Researcher: The site on this target, 2-amino-4-hydroxy-6-hydroxymethyldihydropteridine pyrophosphokinase from Lichenicoccus roseus, mixes greasy side chains, exposed backbone and charged loops. How does a nanobody cover the nonpolar parts without stranding polar groups away from water?

The target sequence is MLILVAVGANLPGPWGDRPITTCLRAVQEVASLPGLRLQAVSAWYGSAAMPPSGQPDYVNGVIRLQGTAQVEPAWLLSALHRIEAAAGRVRSVANAARSLDLDLLAVGDVIRPAGVEPGSGPVLPHPRLAERSFVLQPLRDVCPDWVDPRDGRTVEALIAAVEAAPGPHGCGAASQPLLWNIPQR

The starting nanobody is DVQLVESGGGSVQAGGSLRLSCAASGRTSDILLMAWFRQAPGKEREFVVAILTFNGDASYADSVKGRFTISVDNAKDTVYLQMNSLKPEDTAVYYCAAGSTLPRRPEYFDYWGLGTQVTVSS

Modelled complex:
Amino acid sequence: MLILVAVGANLPGPWGDRPITTCLRAVQEVASLPGLRLQAVSAWYGSAAMPPSGQPDYVNGVIRLQGTAQVEPAWLLSALHRIEAAAGRVRSVANAARSLDLDLLAVGDVIRPAGVEPGSGPVLPHPRLAERSFVLQPLRDVCPDWVDPRDGRTVEALIAAVEAAPGPHGCGAASQPLLWNIPQR
Amino acid sequence: DVQLVESGGGSVQAGGSLRLSCAASGRTSDILLMAWFRQAPGKEREFVVAILTFNGDASYADSVKGRFTISVDNAKDTVYLQMNSLKPEDTAVYYCAAGSTLPRRPEYFDYWGLGTQVTVSS
């Protein structure tokens, strides 16, 4: 069963002072959950407006996993929240700095609408994935043939739609892949 | 920064064995996987094997399955490539690579060693 998880970090946390270190630890924690097997990790995308220190303000990626039939969406969402909590995330403060974000993007072809009760489980596919270049670009890296089960749009069609926002800069600051330094020979 | 140093290359007759090592140093927390690539003269660099350092899961190119075995020693930040039943076609410069993604293409690996020569004579 296909599982897609978005991973993001924008500030230092208890696992390290670099967002990429937090993201890589999060990949290991998610891949170690029962019933999951890591299949792919996207390129890591960051801010083009790089600080003078040479580190990006935020880092985003998507991971692809294989899940067994025993992996339930509600259980998986709870497990992701526990990993975020271990990374020092506080969900109760508006605009709070975030050491780690883990978003459940998709579980196979499952479509789950929003519930009205707290703890009703995940909305699937993630309600805002279609609006986010920093999710769609890494999603294409790990699943270029992905189709949104809600409306049949391909990942390429979703990217094109986000890029067609009003005006020449309507998508906002699209993330660029982080091309780590290739060692000089 | 991460630095990778290969060792263990050399010359061997067909059917022989060699063991390559790649020691990583620097910010090794920035590495999710390590891999070996190889390049014969006049050919493109090709994937040989990759390993996820945190759990030891490995994936091999079809041409080396059953003959090559990769392992990791996290206490030393070192991966090893045991190459058995070597063939003249295995003659190449072997490069260690490290990265934070899983695609097995060279452009997805952030760090590279200088390479070690392996020569298999018939």

Modeller: Numbering runs sequentially along each chain, without an antibody scheme. All structures and outcomes here come from computer prediction, with no laboratory measurement. Initially, the binder's CDR1 lies by the target's Arg18, Thr21 and Val27, CDR2 by Gln28, Ala31 and Leu38, and CDR3 by Leu24 and the stretch from Leu38 to Trp44.

Researcher: The binder's Leu32, in CDR1, rests against the target's Val27. What does L32Y do?

Modeller: It scores far below the starting design, and no reliable binding arrangement emerges. A bulky ring with a polar tip probably does not fit where leucine sits.

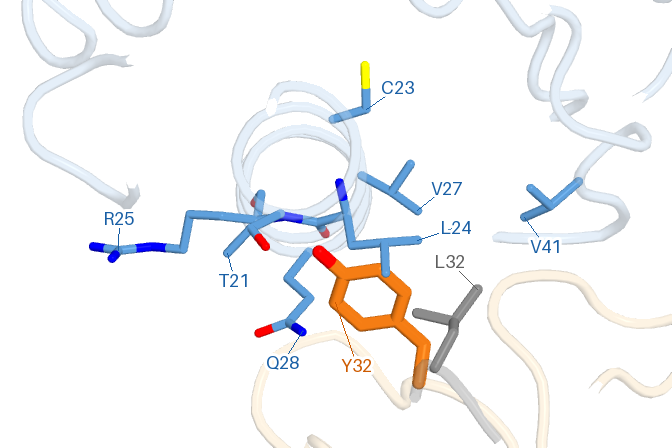
L32Y is overlaid on the earlier pose near Leu24, Val27 and Gln28, with the old side chain gray, the new one orange and target residues blue. Here and below, any dashes link polar atoms that lie close in one sampled model; the description keeps to bonds found in a majority of the models.

Researcher: And L32K, at that same contact with Val27?

Modeller: It also ranks far lower, with the binder's placement uncertain. A charge beside a nonpolar valine would likely lose water without gaining a partner.

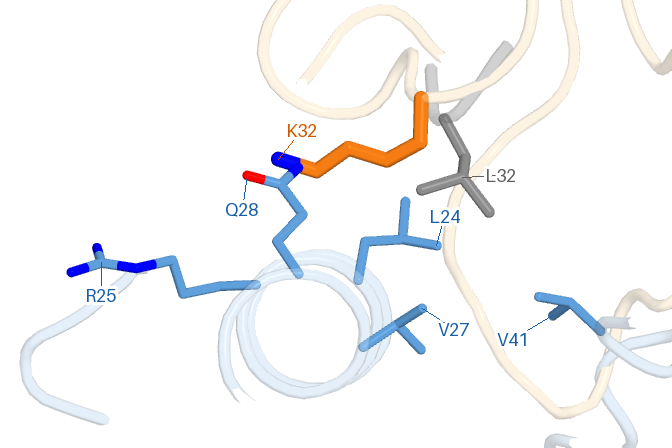
L32K is overlaid on the earlier pose near the target's Leu24, Val27 and Gln28.

Researcher: In CDR3, Thr101 only grazes the target from Val41 to Trp44. How does T101D fare?

Modeller: The modelled interaction gets much weaker, and the complex is poorly defined. That stretch offers no positive side chain, so a carboxylate may be costly there.

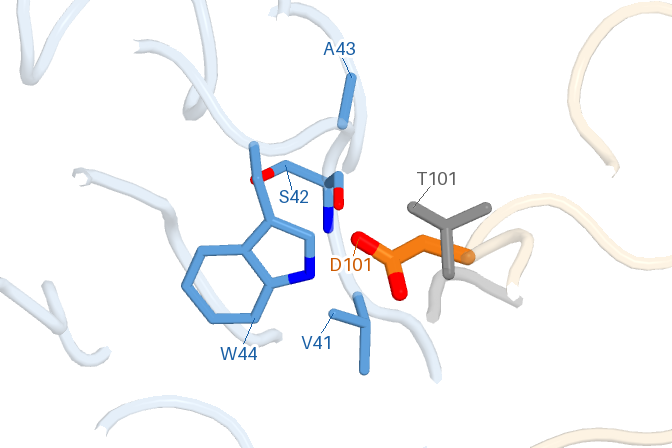
T101D is overlaid on the earlier pose beside the target's Val41, Ser42, Ala43 and Trp44.

Researcher: Asp30 in CDR1 forms a salt bridge with the target's Arg18 and a hydrogen bond to Thr21. What about D30K?

Modeller: It underperforms badly in silico and yields no dependable pose. Lysine would replace attraction to Arg18 with repulsion, a plausible cause.

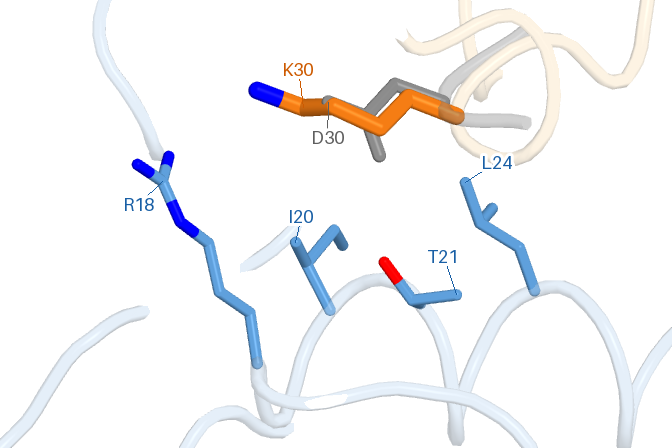
D30K is shown with the target's Arg18, Ile20, Thr21 and Leu24.

Researcher: Suppose the binder's Leu32, against Val27, becomes methionine, L32M?

Modeller: That scores far below the start, again without a trustworthy pose. Since methionine is nonpolar too, the three substitutions together suggest that leucine's compact, branched shape matters.

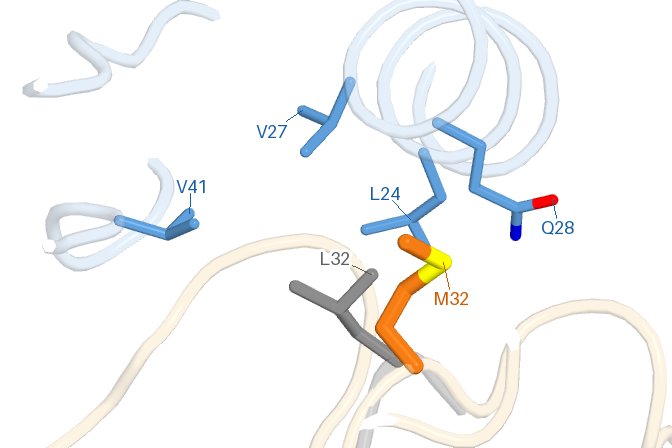
L32M is overlaid on the earlier pose near the target's Leu24, Val27 and Gln28.

Researcher: D30F/D110A replaces two aspartates: Asp30, which engages the target's Arg18 and Thr21, and Asp110 in CDR3, which has no consistent contact. What happens?

Modeller: The pair ranks higher and becomes the best design so far. The binder shifts, and Phe30 lies against Arg18 and Ile20. Ala110 meets the target's Trp180, and their backbones form a hydrogen bond. Nonpolar contact may outweigh the lost salt bridge, though this round cannot divide the credit.

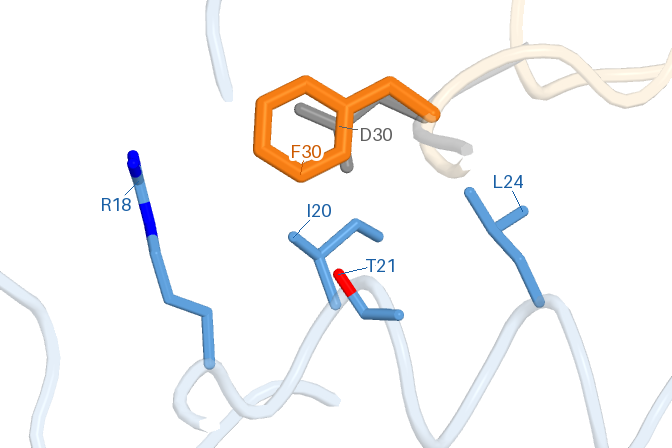
D30F is shown with the target's Arg18, Ile20, Thr21 and Leu24.

Researcher: What if A110D restores aspartate at that Trp180 contact, while Phe30 stays?

Modeller: The variant ranks far lower than the best design so far and has no settled placement. So Ala110 matters when Phe30 is present, perhaps because a small, uncharged residue lets the backbones approach. Both changes stay.

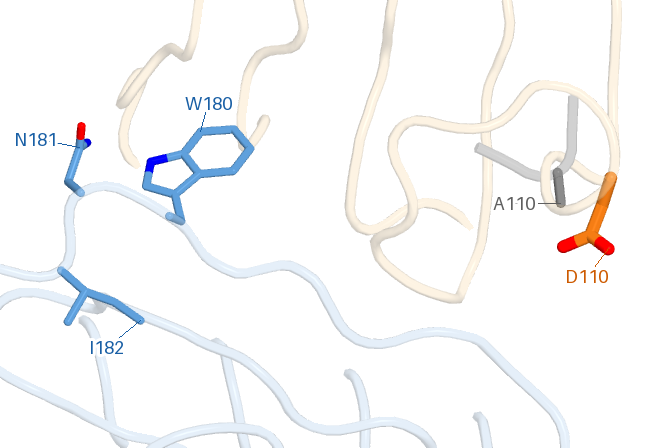
A110D is shown with the target's Trp180, Asn181 and Ile182.

Researcher: Arg27 in CDR1 sits near the like charge of the target's Arg18, while Phe54 in CDR2 covers Gln28 and Ala31. How does R27G/F54I compare?

Modeller: The modelled interaction gets weaker. Gly27 makes no lasting contact, and Ile54 keeps only Gln28. As the pose shifts, the binder's Leu32 reaches Leu24, Asn55 bonds to the backbone of Leu38, and Asp57 pairs with Arg37. However, Phe30 loses Ile20 and Leu102 loses Leu38. The lost nonpolar contacts may outweigh the gains, but neither change is tested alone.

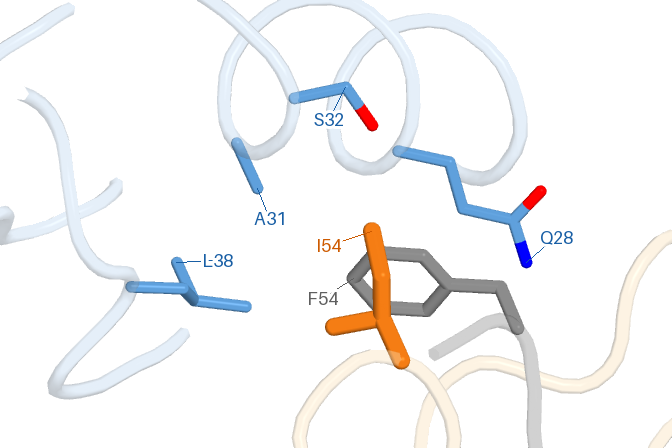
F54I is shown with the target's Gln28, Ala31, Ser32 and Leu38.

Researcher: Leu102 in CDR3 lies along the target strand from Leu38 to Val41, sharing a backbone hydrogen bond with Val41. What comes of L102F?

Modeller: It underperforms by a wide margin in silico, leaving the docking uncertain. A larger, rigid ring could push the loop off the strand and disrupt that bond.

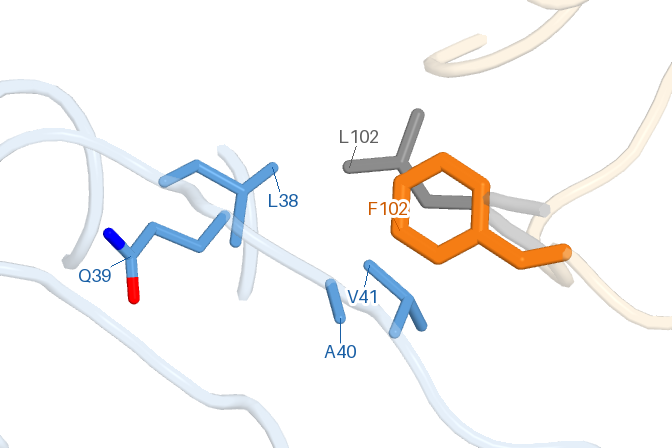
L102F is shown with the target's Leu38, Gln39, Ala40 and Val41.

Researcher: Take S29N/L52Q. Ser29 in CDR1 brushes the target's Thr21 and Leu24, and Leu52 in CDR2 leans on Leu38.

Modeller: Together they score far below the best design so far, with no credible pose. A polar amide may suit Leu38 poorly, but Asn29 could equally be responsible.

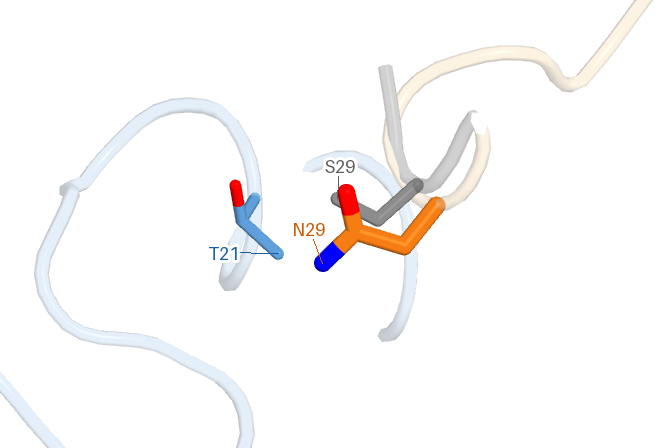
S29N is overlaid on the earlier pose beside the target's Thr21.

Researcher: Ser100 in CDR3 touches the target's Leu24 and makes a backbone hydrogen bond to Trp44. What does S100M give?

Modeller: It outperforms the best design so far in silico and is carried forward. Met100 keeps both contacts and adds the target's Ile20 and Ile182. Its long, flexible side chain appears to fill nonpolar space that serine cannot reach.

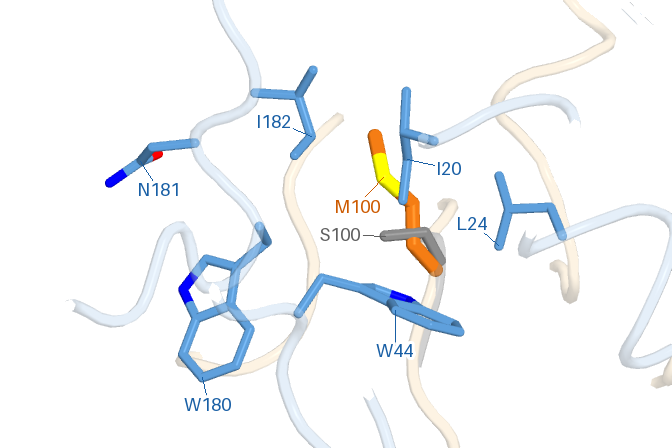
S100M is shown with the target's Ile20, Leu24, Trp44, Trp180 and Ile182.

Researcher: The binder's Arg27 now has a salt bridge with Asp17, while still near Arg18. And R27N?

Modeller: It ranks lower. Asn27 holds no regular contact with the target. Like glycine earlier, it lacks arginine's reach and charge, so attraction to Asp17 probably counts for more than repulsion from Arg18.

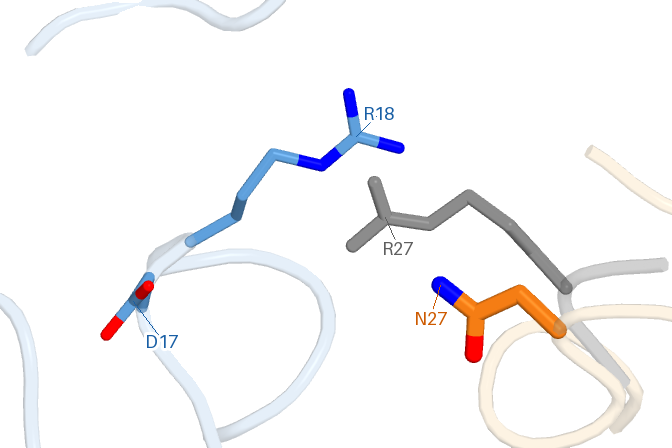
R27N is shown with the target's Asp17 and Arg18.

Researcher: With Met100 present, the binder's Ala110 touches Trp180 only lightly. How does A110D do in this setting?

Modeller: The modelled interaction again becomes far weaker, and the pose is unreliable. Even a light contact can apparently leave little room for a charged, water-loving group.

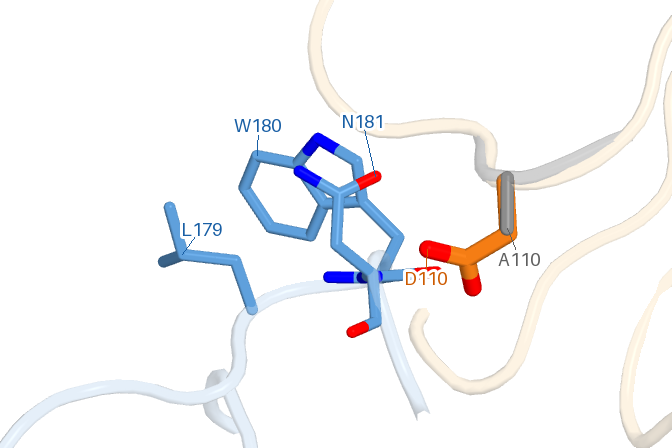
A110D is overlaid on the earlier pose near the target's Leu179, Trp180 and Asn181.

Researcher: Pro103 in CDR3 just skims the target's Val41. What about P103S?

Modeller: It scores above the best design so far and takes its place. Ser103 itself has no persistent contact. The binder's Thr101 settles onto Val41 and leaves Ser42 and Ala43, while Leu52 loses Leu38. Removing proline's constraint may relax the loop, but the contacts do not clearly explain the gain.

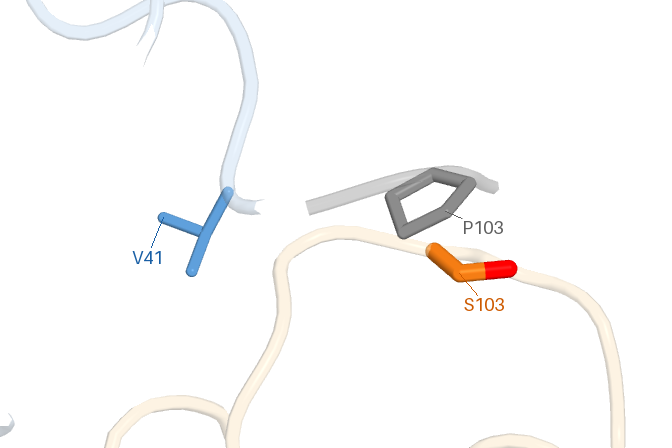
P103S is shown with the target's Val41.

Researcher: Ile31 in CDR1 has no stable contact with the target. How does I31Y turn out?

Modeller: It ranks higher and is kept. Tyr31 only grazes Leu24, but its neighbours adjust: Phe30 trades Ile20 for Thr21, Leu32 adds Leu24 and Gln28, and Arg27 no longer crowds the target's Arg18. The benefit seems indirect, through how CDR1 sits on the helix.

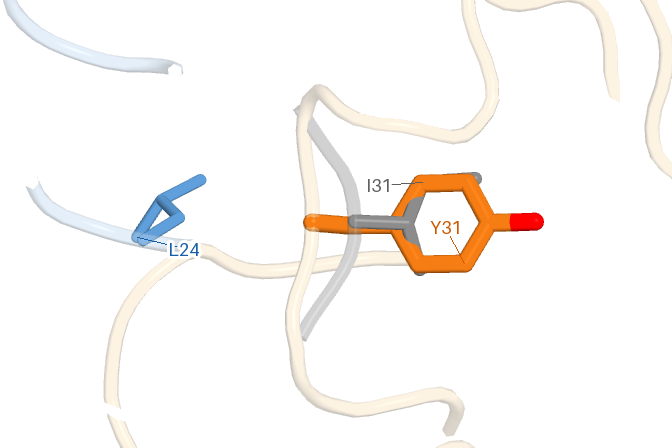
I31Y is shown with the target's Leu24.

Researcher: In CDR3, Tyr108 rests on the target's Ala43 and Leu179, and Phe109 is in faint contact with Trp180. What does Y108R/F109R do?

Modeller: It scores far below the best design so far, without a convincing pose. Two positive charges probably suit this nonpolar patch poorly, and losing the rings may also disturb the loop. Their separate effects are unknown.

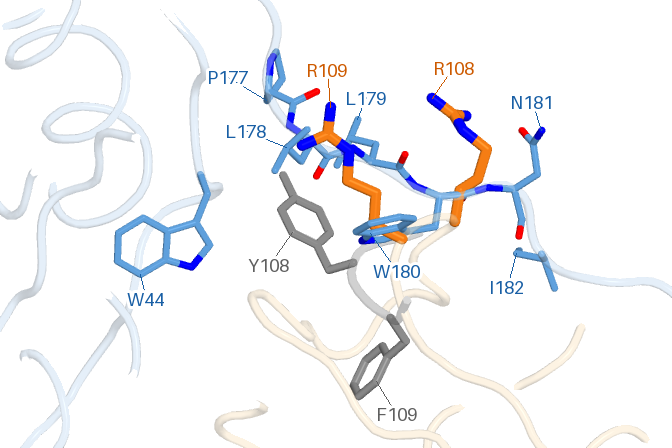
Y108R/F109R is overlaid on the earlier pose near the target's Trp44, Leu179 and Trp180.

Researcher: And L102W/A110L? The binder's Leu102 contacts Leu38 and Val41, and Ala110 sits against Trp180.

Modeller: The pair underperforms heavily in silico, with no well-defined complex. Both side chains grow, so crowding is plausible. That fits the L102F result, but leaves the effect of Leu110 alone unresolved.

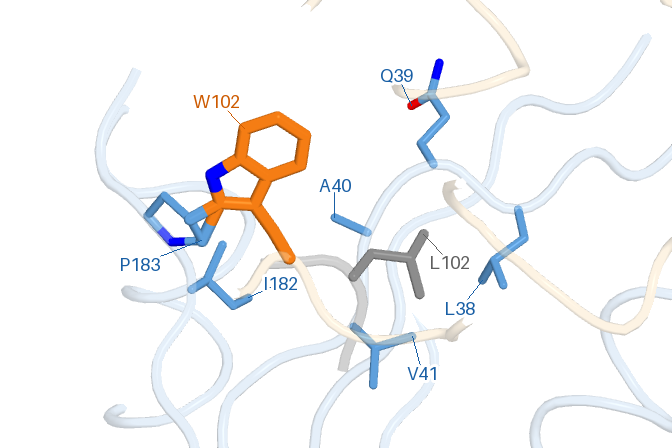
L102W is shown with the target's Leu38, Gln39, Ala40 and Val41.

Researcher: Which design is best overall?

Modeller: The one carrying D30F/I31Y/S100M/P103S/D110A. It ranks far higher than the start, and its interface is predicted with confidence.

Its sequence is DVQLVESGGGSVQAGGSLRLSCAASGRTSFYLLMAWFRQAPGKEREFVVAILTFNGDASYADSVKGRFTISVDNAKDTVYLQMNSLKPEDTAVYYCAAGMTLSRRPEYFAYWGLGTQVTVSS

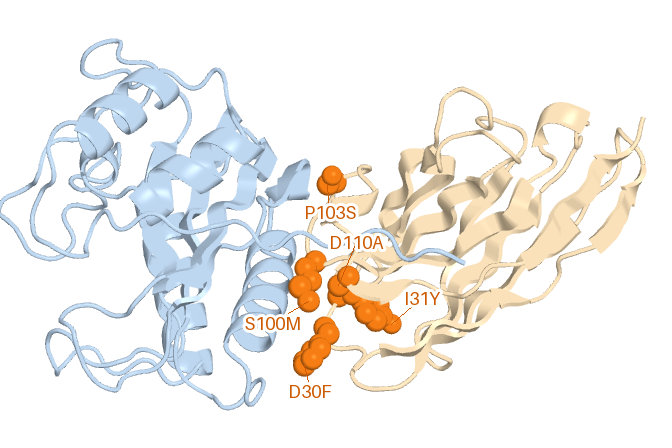
The final complex shows the target in pale blue, the binder in pale orange and the side chains that differ from the start as orange spheres.

Researcher: So what does this target want from a binder?

Modeller: The predictions favor a largely nonpolar face with closely fitted side chains, supported by backbone hydrogen bonds. On the target's helix, they favor the binder's Leu32 against Leu24, Val27 and Gln28, with Phe54 spanning Gln28, Ala31 and Leu38. Phe30 covers Thr21, although its own benefit is unproven, and Arg27 supplies a positive partner for Asp17.

In CDR3, they favor a long, flexible Met100 reaching Ile20, Leu24 and Trp180 while keeping the backbone bond to Trp44. Thr101 and a modestly sized Leu102 meet Val41, Tyr108 covers Ala43 and Leu179, and small, neutral Ala110 fits against Trp180, whose backbone now bonds to the binder's Glu107. The framework's Arg45, Tyr95, Trp112 and Leu114 extend the interface over the target's Ile182, Pro183 and Arg185, though no round tests them. Tyr31 and Ser103 seem to help by adjusting their loops.

The predictions argue against replacing Leu32, putting aromatic rings at binder position 102, or removing Arg27. They also disfavor lysine at 30, aspartate at 101 or 110, and paired arginines at 108 and 109.